The target was an HTH gntR-type domain-containing protein.

Target sequence: MAADTGDSPIDPNKIAYVYMQVADHIAARIASGDLQPGARLAGERDLGTEYGVAYLTARRAVRELRERGLVVTLPAKGTFGAYPETTDDGQEP

Starting nanobody, numbered sequentially along the chain: QVQLVESGGGLVQPGRSLRLSCAASGYPIRYLNMAWYRQAPGKQRELVASITYRGSTNYADSVKGRFTISRDNGKNTVYLQMNSLKPEDTAVYYCNVRYNDYWGQGTQVTVSS

Predicted structure:
Amino acid sequence: MAADTGDSPIDPNKIAYVYMQVADHIAARIASGDLQPGARLAGERDLGTEYGVAYLTARRAVRELRERGLVVTLPAKGTFGAYPETTDDGQEP
Amino acid sequence: QVQLVESGGGLVQPGRSLRLSCAASGYPIRYLNMAWYRQAPGKQRELVASITYRGSTNYADSVKGRFTISRDNGKNTVYLQMNSLKPEDTAVYYCNVRYNDYWGQGTQVTVSS
Repeated sequence: MAADTGDSPIDPNKIAYVYMQVADHIAARIASGDLQPGARLAGERDLGTEYGVAYLTARRAVRELRERGLVVTLPAKGTFGAYPETTDDGQEP
Repeated sequence: QVQLVESGGGLVQPGRSLRLSCAASGYPIRYLNMAWYRQAPGKQRELVASITYRGSTNYADSVKGRFTISRDNGKNTVYLQMNSLKPEDTAVYYCNVRYNDYWGQGTQVTVSS
């Protein structure tokens, strides 16, 4: 379905690995505010459906986001947009 | 929401250099893979150079050895150093987060005798 959806963000013809494309697309959504800090990221199976990729590809993408610090996983609760470190300036020096 | 403002473009003679800046606000770029793109009249926008959040870089073949992408996370800014400019580098240059669909105004680079 990914090749036929027309609205999938993933392009296998790009020179980047598919899981990295998924991760980078989600990173862009976080940066744009589509996924706010503290908001729940869809589960890996739902992300696989959304992006037209295999479950393990979506899982790899989420791992990449976690390694970058863009999401946090709370066991039994899910994966959420992380609060960026520079937002600590909510406390004025 | 990240906001990106490109600057540093201009009209220059072939062989000259320009340095483009991309000032980000609203989200820290330290988490993000960033890139410069360009669009010449009548052509599709193309990836010129990219830099990962860890600092790894990649370049289009047409600019390798002449352009250098860099980032300064402390200033929340990405740069493109463009050396040995050629007329075919003439384009509007855009900075963006990789795979983001929102585009700013860009900055015009014109290389002409």

All structures and binding effects described here were predicted by computation, and none was measured experimentally.

## Design 1: N33E

The edit N33E replaced a CDR1 asparagine that hydrogen-bonded to target Asp24. The design was a poorer predicted binder than the starting nanobody, which remained the template (the best design so far). No reliable binding pose emerged. Glutamate cannot donate the hydrogen bond that asparagine can, and its negative charge was probably unwelcome beside Asp24.

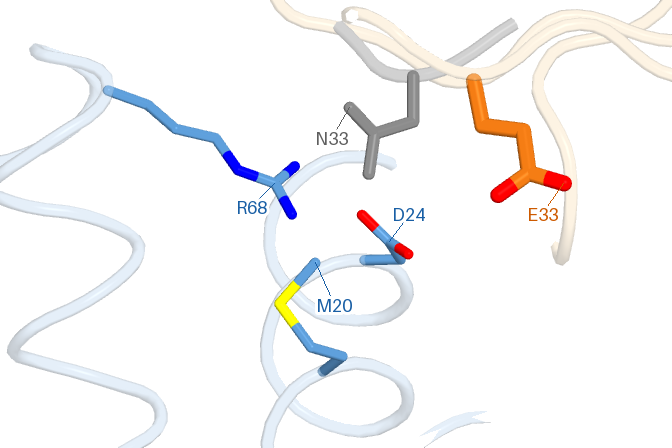
Close-up of N33E near target Met20, Asp24 and Arg68, with the old side chain in gray, the new one in orange and target residues in blue. Each close-up shows one of several predicted models, with close polar atoms joined by dashes; the text goes by what most predictions agree on, which may be fewer bonds.

## Design 2: L32Y

Binder Leu32, also in CDR1, rested against target Ala31 and was changed to tyrosine. This edit was predicted to destabilize the complex and was dropped. The model could not place the nanobody with confidence. A rigid aromatic ring may have been too bulky for the space against the target helix.

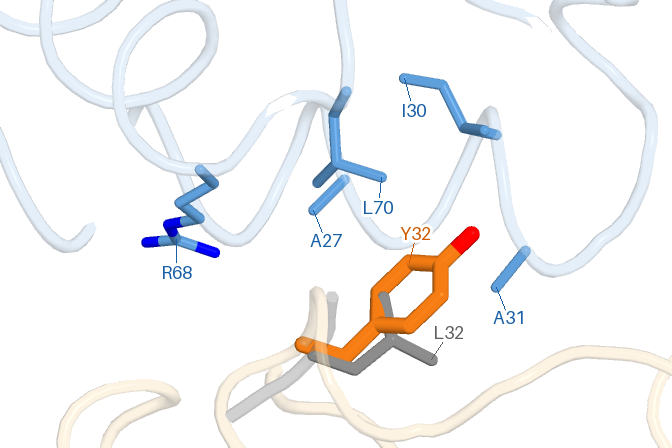
L32Y with target Ala27, Ile30, Ala31, Arg68 and Leu70.

## Design 3: Y53R

In CDR2, Y53R removed a ring that lay against target Arg68. The edit was predicted to diminish binding, so the template was unchanged. The pose became uncertain. An aromatic ring can pack along an arginine side chain, whereas a second arginine likely introduced charge repulsion.

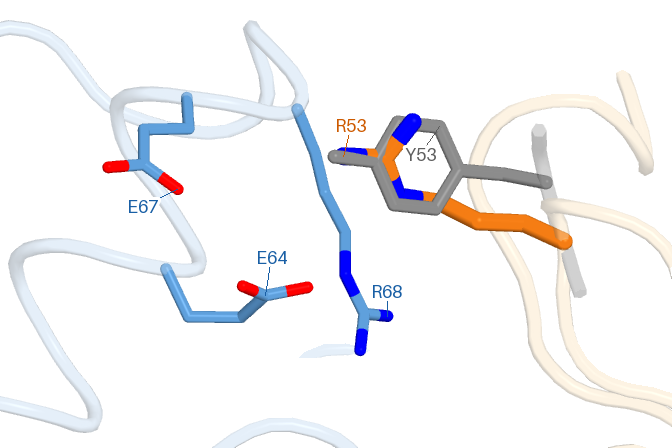
Y53R with target Glu64, Glu67 and Arg68.

## Design 4: Y27R

Y27R replaced the CDR1 tyrosine that covered target Ile30, Ala31 and Leu70. The result was a much poorer predicted binder and was discarded. No dependable pose was found. These target residues form a nonpolar patch, which probably suited a broad ring far better than a flexible, charged side chain.

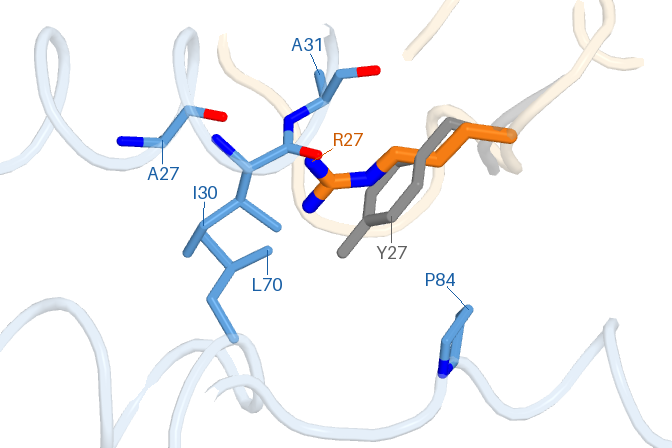
Y27R, laid onto the template's pose, with target Ala27, Ile30, Ala31, Leu70 and Pro84.

## Design 5: V97I

Binder Val97 in CDR3 touched target Ala28, and V97I lengthened it by one carbon. The edit was predicted to stabilize the complex, and this design became the template. Ile97 still met Ala28. Binder Asn33 and Arg98 gained packing against target Asp24, while binder Tyr99 lost contact with target His25. Since position 97 acquired no new partner, the benefit may have come from a small adjustment of the surrounding loops.

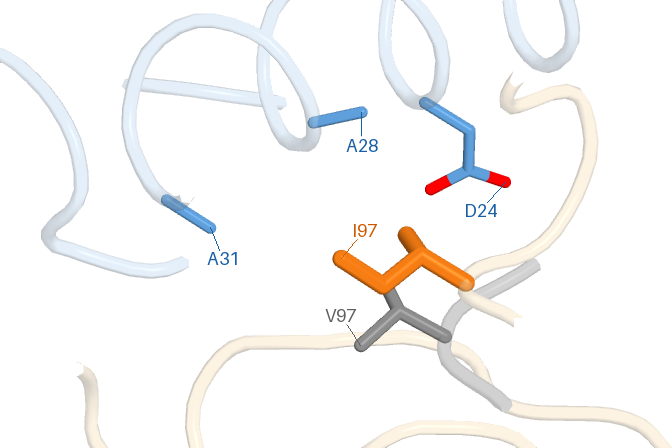
V97I with target Asp24, Ala28 and Ala31.

## Design 6: Y99V

Y99V shortened a CDR3 residue that lay across target Gln21 and Asp24. It was predicted to diminish binding and was not retained. Val99 touched Asp24 and His25 but no longer reached Gln21, and the nanobody shifted on the target. Valine was probably too small to cover this stretch of helix as the ring had.

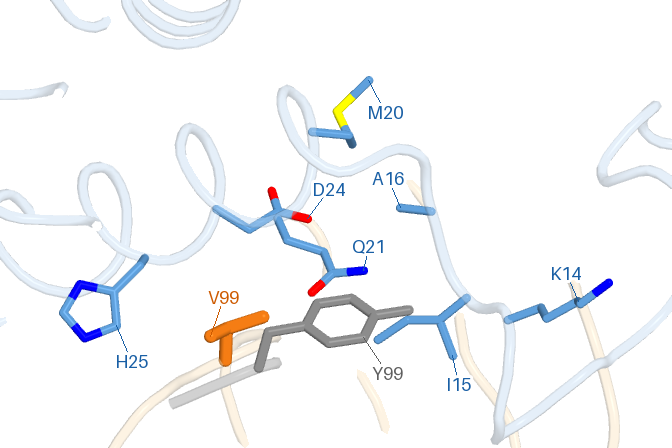
Y99V with target Lys14, Ile15, Ala16, Met20, Gln21, Asp24 and His25.

## Design 7: R98E

R98E reversed the charge of a CDR3 residue that packed against target Asp24. This design was a better predicted binder and replaced the template. Glu98 formed a salt bridge with target Lys14, although it also sat near the like-charged Asp24.

Elsewhere, binder Tyr31 gained packing and a backbone hydrogen bond with target Arg68, and binder Tyr53 hydrogen-bonded to target Glu64. Packing was lost from binder Asn33, Tyr99 and Asn100 to target Asp24, Gln21 and Ala28, respectively. The salt bridge and the closer engagement of Arg68 plausibly outweighed these costs.

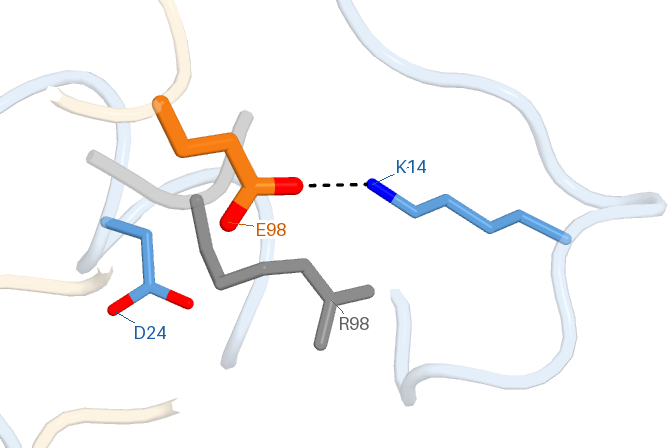
R98E with target Lys14 and Asp24.

## Design 8: Y31Q and Y53F

Y31Q altered a CDR1 residue that touched target Arg68, Gly69 and Leu70 and hydrogen-bonded to Arg68 through its backbone. Y53F removed the hydroxyl from the CDR2 ring that packed on Arg68 and hydrogen-bonded to target Glu64. Together the edits were predicted to boost binding, and both entered the template.

Gln31 kept the backbone bond and the packing with Arg68 and Leu70, but not Gly69. Phe53 stayed against Arg68 without the Glu64 bond, and binder Arg30 lost a hydrogen bond to the backbone of target Glu85. These losses did not explain the gain, and neither edit could be credited alone.

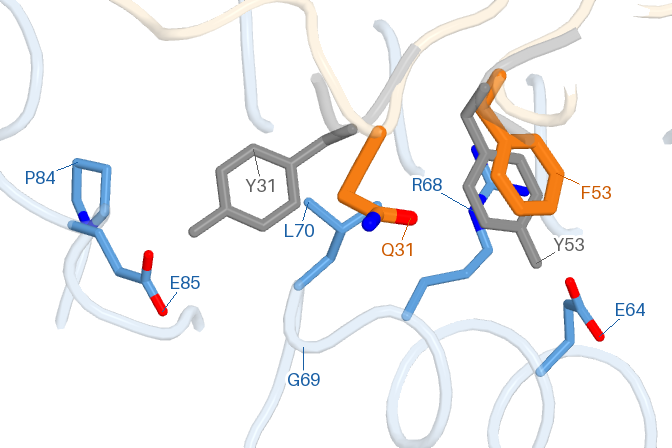
Y31Q and Y53F with target Glu64, Arg68, Gly69, Leu70, Pro84 and Glu85.

## Design 9: Q31H and Y102T

Q31H changed the binder residue lying against target Arg68 and Leu70, while Y102T changed a CDR3 residue with no persistent target contact. The pair was predicted to destabilize the complex, and neither was kept. His31 preserved the earlier contacts and added a hydrogen bond to the Arg68 backbone, Thr102 remained off the target, and the pose moved. The added bond was evidently not enough, but either edit could have caused the decline.

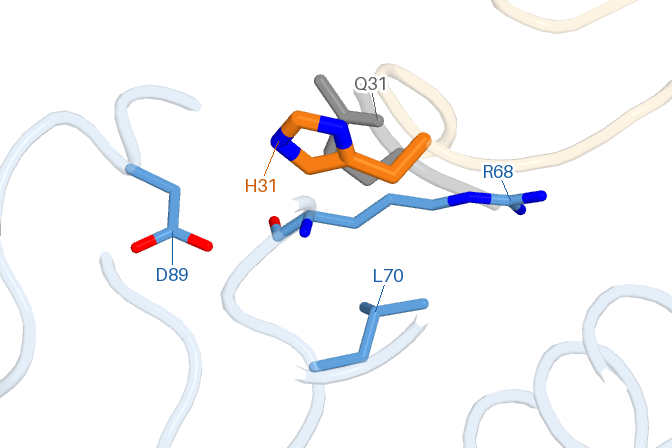
Q31H with target Arg68, Leu70 and Asp89.

## Design 10: G26T and I97V

G26T added a side chain at a CDR1 position that had no stable target contact, and I97V restored valine opposite target Ala28. Predicted binding was essentially unchanged, and the template stood. Thr26 grazed target Thr87, Val97 still met Ala28, and binder Tyr27 lost contact with target Leu70. Either isoleucine's earlier advantage had faded in this background, or the two edits offset each other.

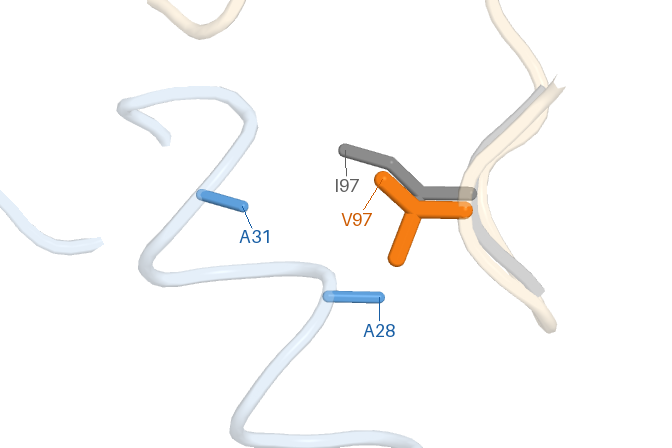
I97V with target Ala28 and Ala31.

## Design 11: R30A

Binder Arg30 in CDR1 formed a salt bridge with target Glu85, and R30A cut it back to a methyl group. The edit was predicted to diminish binding sharply and was rejected. Ala30 made no lasting contact with the target. The charge pair therefore appeared to be an important anchor on this target loop.

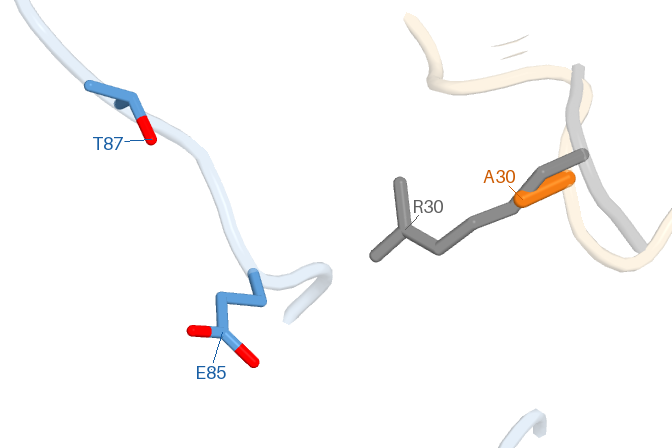
R30A with target Glu85 and Thr87.

## Design 12: N33R and Y99R

N33R replaced the binder's hydrogen-bond partner for target Asp24, and Y99R replaced the ring spanning target Gln21, Asp24 and His25. The design was a far poorer predicted binder, leaving the template in place. It had no reliable pose. Although arginine could in principle pair with Asp24, two long, charged side chains may have crowded this site. Their separate effects were not resolved.

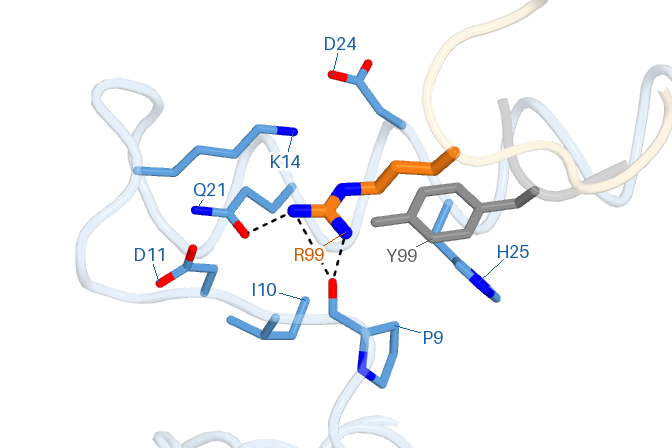
Y99R with target Pro9, Ile10, Asp11, Lys14, Gln21, Asp24 and His25.

## Design 13: G26T

G26T was next made alone, at the glycine that had no regular partner on the target. It left predicted binding about the same and was not adopted. Thr26 formed no steady contact, and binder Tyr27 again lost target Leu70. With G26T neutral by itself, the return to Val97 in design 10 was probably close to neutral too.

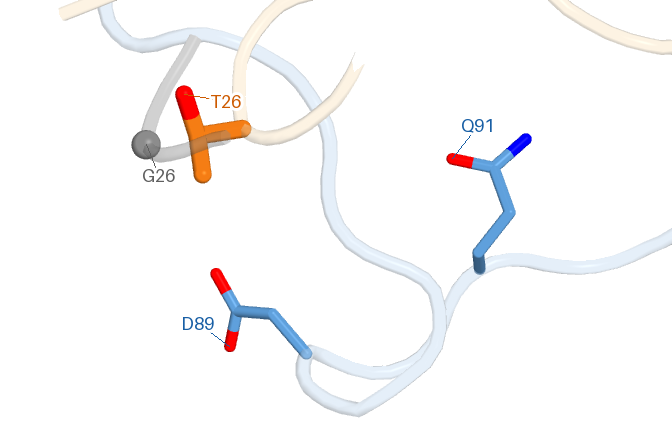
G26T with target Asp89 and Gln91.

## Design 14: I97M

I97M placed a longer, unbranched side chain where binder Ile97 met target Ala28. It was predicted to destabilize the complex substantially and was set aside. Met97 reached both Ala28 and Ala31. Binder Gln31 gained a hydrogen bond to the target Gly69 backbone and binder Arg54 a salt bridge with target Glu67, but binder Leu32 lost target Ala27. Methionine may have disturbed close packing that the compact valine and isoleucine allowed.

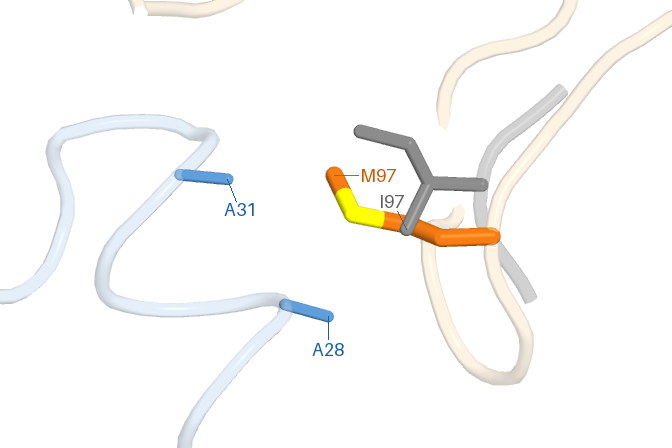
I97M with target Ala28 and Ala31.

## Design 15: L32I and N100D

L32I moved the branch point of the binder side chain resting on target Ala27 and Ala31. N100D put a charge on a CDR3 residue that only brushed target Ala28 and Ser32. The combination gave a much poorer predicted binder and was not carried forward. The model settled on no trustworthy pose. A poorer fit at position 32, a carboxylate lacking a partner at position 100, or both could have been responsible.

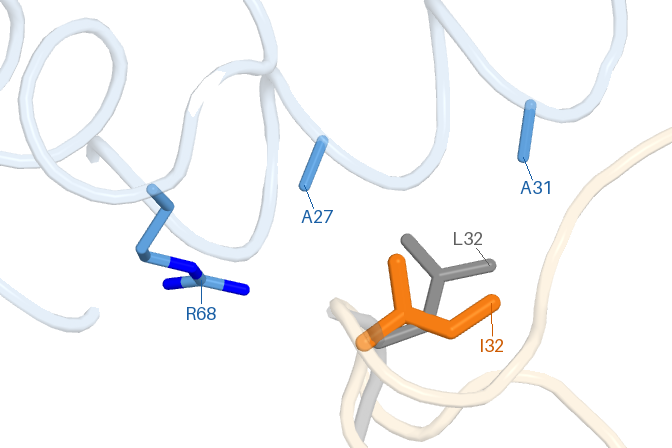
L32I, laid onto the template's pose, with target Ala27, Ala31 and Arg68.

## Design 16: E98L

E98L made binder position 98 nonpolar, removing a negative charge close to target Asp24. The edit was predicted to diminish binding greatly, and the template was retained. Leu98 made only glancing contact with Asp24, and the pose shifted. Binder Gln31 lost its hold on target Arg68, and binder Tyr99 lost target His25.

New contacts from binder Gln31, Asn100 and Asp101 to target Gly69, Ala28 and His25, respectively, did not compensate. Glutamate may have helped orient the nanobody, perhaps through attraction to target Lys14, although that salt bridge was not a steady feature of the template.

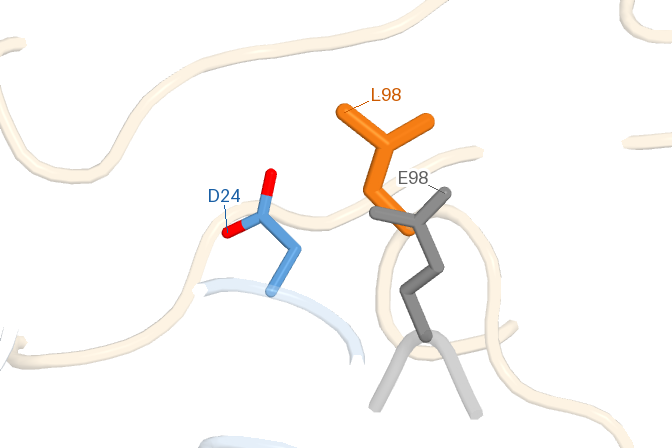
E98L with target Asp24.

## Final design and target preferences

Design 8 was the best overall, carrying Y31Q, Y53F, V97I and R98E. It was a far better predicted binder than the starting nanobody, and its interface was modelled with confidence.

Final sequence: QVQLVESGGGLVQPGRSLRLSCAASGYPIRQLNMAWYRQAPGKQRELVASITFRGSTNYADSVKGRFTISRDNGKNTVYLQMNSLKPEDTAVYYCNIEYNDYWGQGTQVTVSS

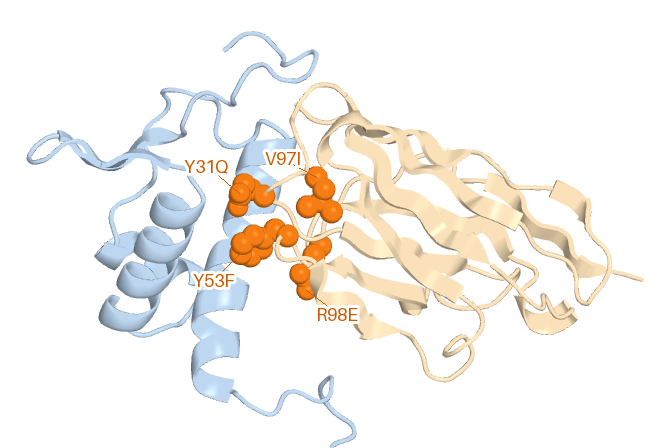
The final complex, with the target in pale blue, the binder in pale orange and side chains that differ from the start as orange spheres.

The predictions favored close nonpolar packing on the target surface formed by Ala27, Ala28, Ile30, Ala31 and Leu70. On the binder, this meant an aromatic ring at 27, leucine at 32 and a compact branched residue, isoleucine or valine, at 97. Framework Gln1 and Val2 and CDR1 Pro28 also contacted target Ser32, Ala31 and Pro84, respectively, but were never varied.

Around that patch, the predictions favored binder Arg30 paired with target Glu85, Asn33 hydrogen-bonded to target Asp24, and Tyr99 across target Gln21, Asp24 and His25. Target Arg68 was best served by a ring at binder position 53 together with Gln31. Glutamate was preferred at binder position 98 despite the nearby Asp24.

The predictions argued against arginine in place of the interface rings, extra length or bulk at 32 or 97, an acid at 33, leucine at 98, and shortening Arg30 or Tyr99. Added contacts alone did not signal better predicted binding, particularly when existing packing was lost or the pose moved.